Biochemist: The target is a nuclear transport factor 2 family protein from Actinomycetota.

Target sequence: MSSTVHDDRVAIVDLTIAYCWAIDERNWPALHNIFVPHATAELGNGTESGVDAIVTRISGVLNPLDSSQHLVTNHQVLVEGDRATSRCYLHAQHVRRAADGGRNYIVAGRYEDDLVRTPTGWRISHRRLVVMWTDGNPRVVRGG

Starting minibinder: SMRAEVERLIRKYFPRFRRAFREKAEKVDPALGRRVAGMSFEELLRYLLPRFSDEELLEFIYGLFNV

All structures and binding effects discussed here are computed predictions, not measurements.

What does Y13N+N66Y do to the binder?

Structural biologist: The pair is predicted to be advantageous and becomes the baseline. In helix 1, N13 gives up the tyrosine's hydrogen bond to the backbone of target R142. In the C-terminal loop, Y66 keeps a backbone hydrogen bond to target R57 and extends its reach from L129 to V107, V131 and T134. Covering this largely hydrophobic patch may explain the gain, though this variant cannot separate the mutations.

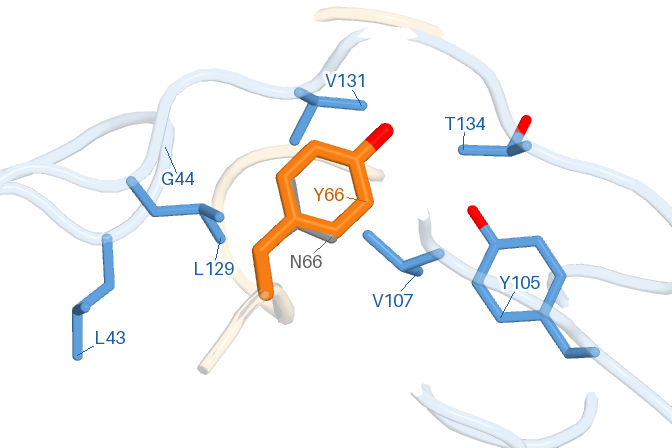
N66Y is shown with the old side chain in gray, the new one in orange and target residues, including V107, L129, V131 and T134, in blue. In every panel, a dashed line is a polar contact in that particular model; the discussion ignores those that don't recur across predictions.

Biochemist: How about F60S+L64Q, in helix 4?

Structural biologist: That is predicted to be severely damaging. Both original side chains rest against target N45. Their polar replacements hydrogen-bond to it instead, and position 64 loses its backbone bond to target R57. The new bonds apparently cannot replace the nonpolar contact, though either mutation could be responsible.

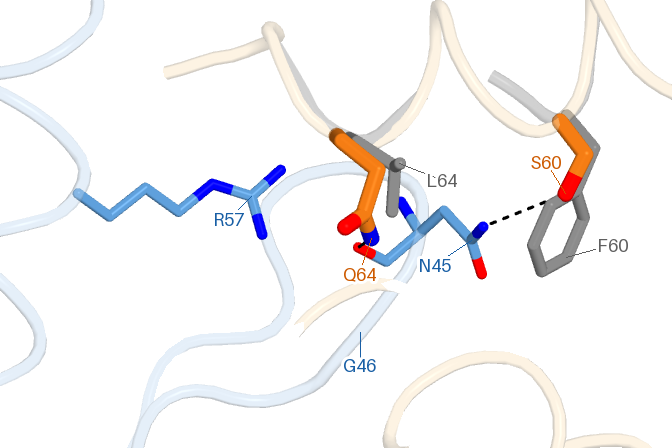
F60S and L64Q are shown with target N45, G46 and R57.

Biochemist: And R19Y+F60V?

Structural biologist: Together they are predicted to be damaging. The binder's new Y19 lies against target G46 and T47 but forfeits arginine's salt bridge to E48. The smaller V60 keeps its backbone bond to target N45 without phenylalanine's side-chain contact. Either loss could matter, and contacts gained elsewhere do not compensate.

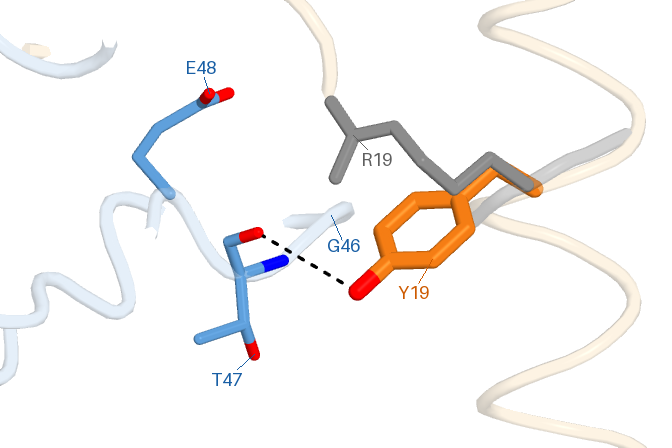
R19Y is shown with target G46, T47 and E48.

Biochemist: What happens with R19K?

Structural biologist: The prediction is that it is tolerated, with no clear change, so R19 stays. Lysine still hydrogen-bonds to the backbone of target T47 but makes no salt bridge to E48, suggesting that this bridge is dispensable.

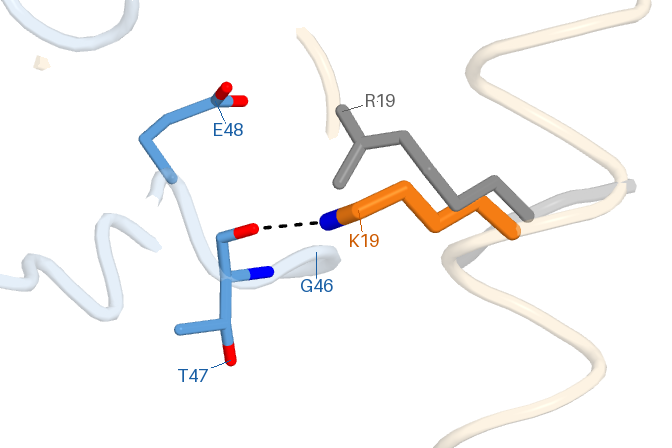
R19K is shown with target G46, T47 and E48.

Biochemist: What about Y66N?

Structural biologist: This reversion is predicted to be highly damaging. Asparagine retains the contacts with target R57 and L129 but abandons V107, V131 and T134. Because only position 66 changes, this supports the tyrosine as the source of the earlier gain, probably by burying nonpolar surface.

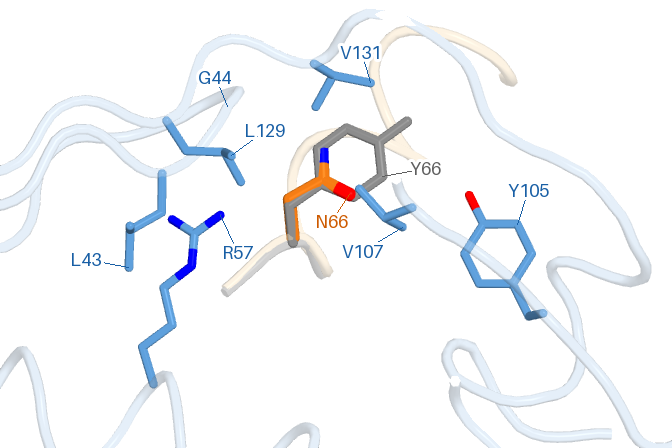
Y66N is shown with target residues including R57, V107, L129 and V131.

Biochemist: How does Y62D fare?

Structural biologist: It is predicted to be advantageous and joins the baseline. The helix 4 tyrosine leans against target P138 and R142, whereas aspartate forms a salt bridge with R142. Binder E5 loses its own bridge to that arginine, and binder V67 its contact with target R57. Even so, a nearby negative charge seems to suit R142 better than an aromatic ring.

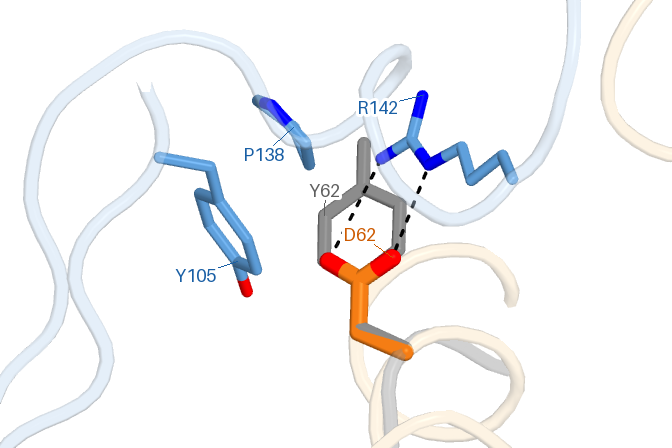
Y62D is shown with target Y105, P138 and R142.

Biochemist: And D62Y+G63E?

Structural biologist: Here the predicted effect is very damaging. Restoring tyrosine trades away the salt bridge to target R142, undoing the previous gain. E63 keeps glycine's backbone bonds to target N45 and R57 and adds contacts with G44 and N45. Those do not rescue the variant, and glutamate's own effect remains unclear.

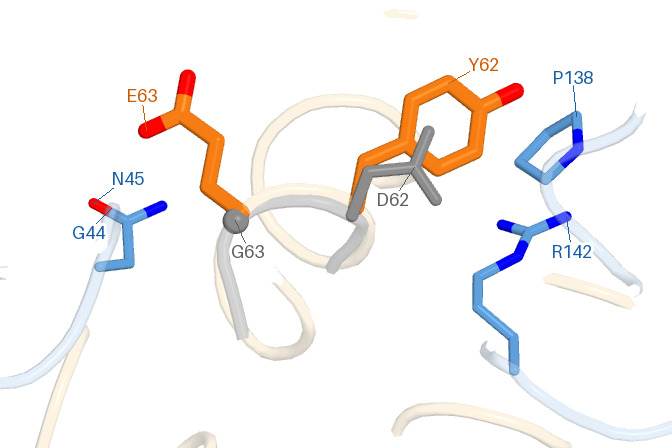
D62Y and G63E are shown with target G44, N45, P138 and R142.

Biochemist: What does E23P do in helix 1?

Structural biologist: Proline there is predicted to be damaging. Glutamate sits against target G46 and T47, hydrogen-bonding to both the backbone and side chain of T47. Proline makes no lasting contact, and binder R19 also lets go of T47. Lacking a backbone NH, proline may disturb the helix as well.

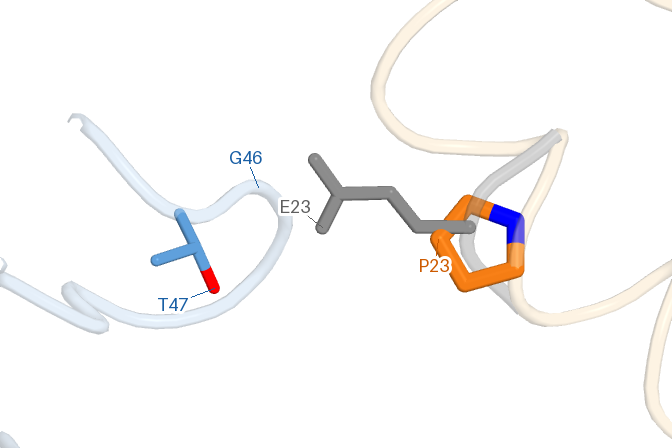
E23P is shown with target G46 and T47.

Biochemist: What comes of E5Q+Y66F?

Structural biologist: The combination is predicted to be strongly damaging. Neutral Q5 loses the salt bridge to target R139. F66 preserves tyrosine's contacts and also touches target G44, while binder R19 and A20 lose contacts with target E48 and N45, respectively. Weaker attachment of helix 1 is a plausible cause, but a cost from removing the tyrosine hydroxyl cannot be excluded.

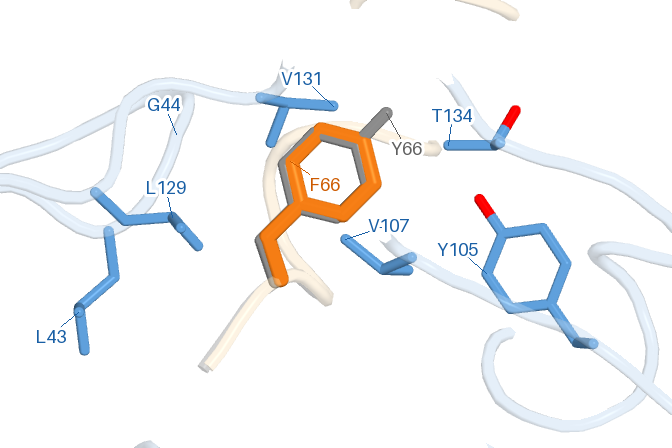
Y66F is shown with target residues including G44, V107, L129, V131 and T134.

Biochemist: And E5D+A20Y?

Structural biologist: This variant is predicted to be damaging. D5 preserves the bridge to target R139. Alanine at position 20 touches only target N45, while tyrosine also reaches G46, E48 and R57, hydrogen-bonding to the last two. Binder L64, however, loses its contact with N45. The ring may crowd it, though the shorter acid could also contribute.

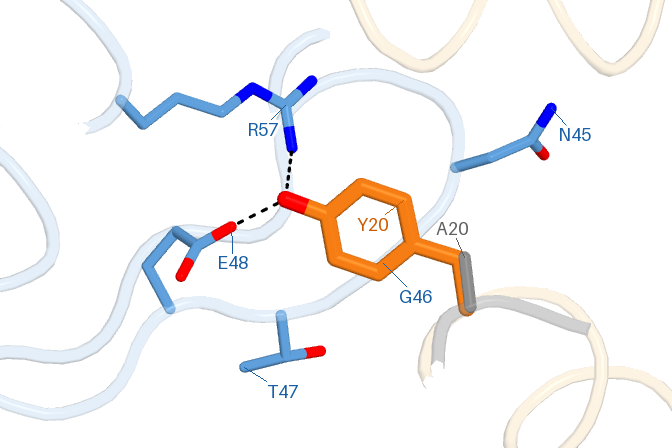
A20Y is shown with target N45, G46, T47, E48 and R57.

Biochemist: How about L64Y?

Structural biologist: It is predicted to be very damaging. Tyrosine lies against target R57 in place of leucine's contact with N45. Binder F65 then loses touch with target V61, and binder Y66 loses its backbone bond to R57. The larger side chain seems to unsettle the neighboring loop.

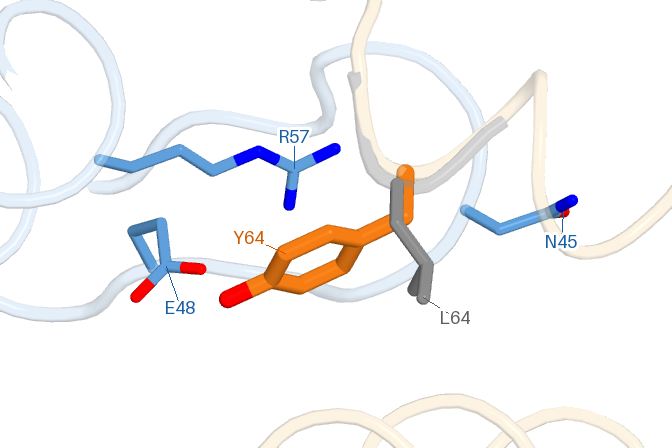
L64Y is shown with target N45, E48 and R57.

Biochemist: What is the effect of G63H?

Structural biologist: A damaging one, by the prediction. Histidine retains the backbone bonds to target N45 and R57 and adds contact with G44 and N45, so the contacts do not explain the decline. Glycine may allow a close approach or backbone shape that suits larger residues poorly, which would also fit the G63E variant.

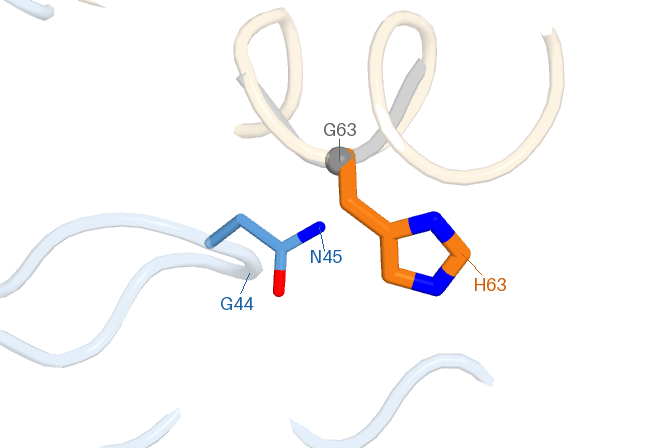
G63H is shown with target G44 and N45.

Biochemist: And L9N, in helix 1?

Structural biologist: That is predicted to be tolerated, without a clear gain, so the baseline keeps leucine. Asparagine touches target R142 as leucine does, and binder E5 and I61 pick up contacts with that arginine. Position 9 apparently need not be hydrophobic.

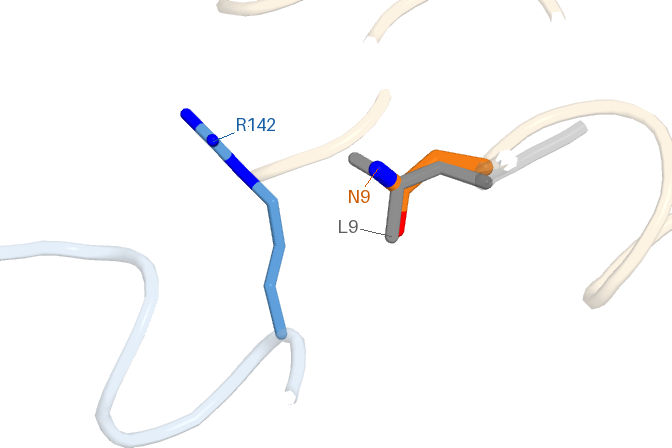
L9N is shown with target R142.

Biochemist: What about E5K?

Structural biologist: Reversing the charge is predicted to be damaging. The salt bridge to target R139 gives way to a positive lysine beside a positive arginine. Lost attraction and added repulsion are the likely causes, in keeping with the E5Q variant.

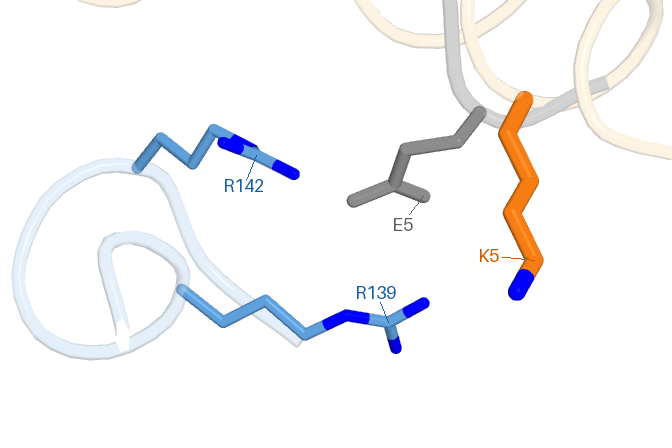
E5K is shown with target R139 and R142.

Biochemist: How does Y66P do?

Structural biologist: It is predicted to be tolerated, roughly matching the baseline, which keeps tyrosine. Proline loses the contacts with target R57 and T134 but still covers V107, L129 and V131. Elsewhere, binder R16 gains a salt bridge to target E48, while binder R19 releases T47. Given the asparagine result, nonpolar coverage seems more important here than aromaticity.

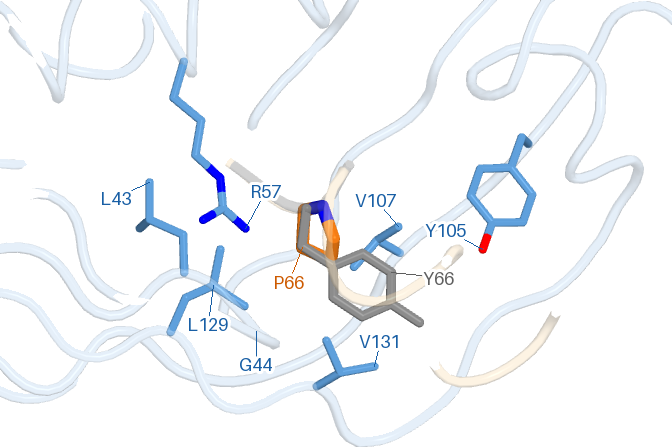
Y66P is shown with target residues including R57, V107, L129 and V131.

Biochemist: And R8F?

Structural biologist: The swap is predicted to be tolerated, with little change, and is not carried forward. This helix 1 arginine only grazes target G143, and phenylalanine has no lasting contact. Binder E5 regains its bridge to target R142 without evident benefit. The position appears peripheral.

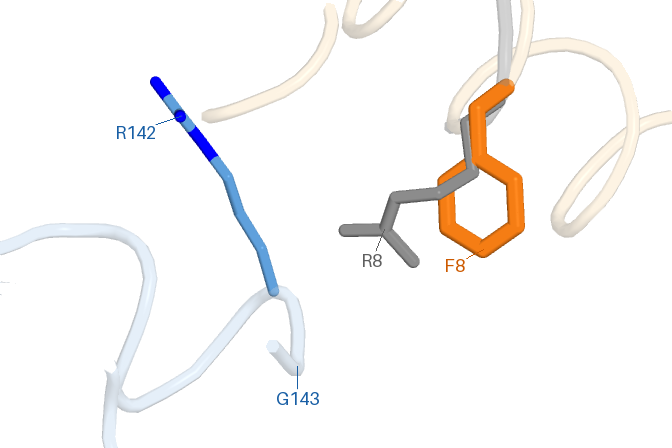
R8F is shown with target R142 and G143.

Biochemist: Which design comes out best overall?

Structural biologist: The one carrying Y13N+Y62D+N66Y. It is predicted to be far better than the starting design, with a confidently modelled interface.

Final minibinder: SMRAEVERLIRKNFPRFRRAFREKAEKVDPALGRRVAGMSFEELLRYLLPRFSDEELLEFIDGLFYV

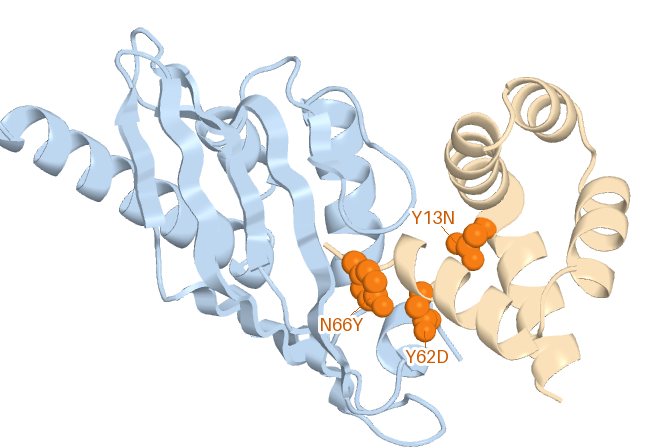
The final complex is shown with the target in pale blue, the binder in pale orange and the side chains that differ from the start as orange spheres.

Biochemist: So what does this target want from a binder?

Structural biologist: The predictions favor a C-terminal loop that covers its hydrophobic surface. Binder position 66 needs to span target V107, L129 and V131, as tyrosine and proline do and asparagine does not. Binder F65 and V67, never varied, meet the nonpolar surface around target V61, and the V67 backbone hydrogen-bonds to target Y19 and Y111.

They also favor acidic residues at binder positions 5 and 62, facing target R139 and R142. Along the target's loop from G44 to T47, the preferred arrangement keeps binder G63 small, L64 against N45 and E23 hydrogen-bonded to T47. Binder F60 and A20 seem worth retaining, although they change only alongside other mutations. Binder positions 8 and 9 are more permissive, and 19 accepts lysine.

The predictions argue against a positive charge at binder position 5, proline at 23, bulk at 63, tyrosine at 64, and making 60 and 64 polar together. Around target N45, extra contacts do not by themselves improve predicted binding.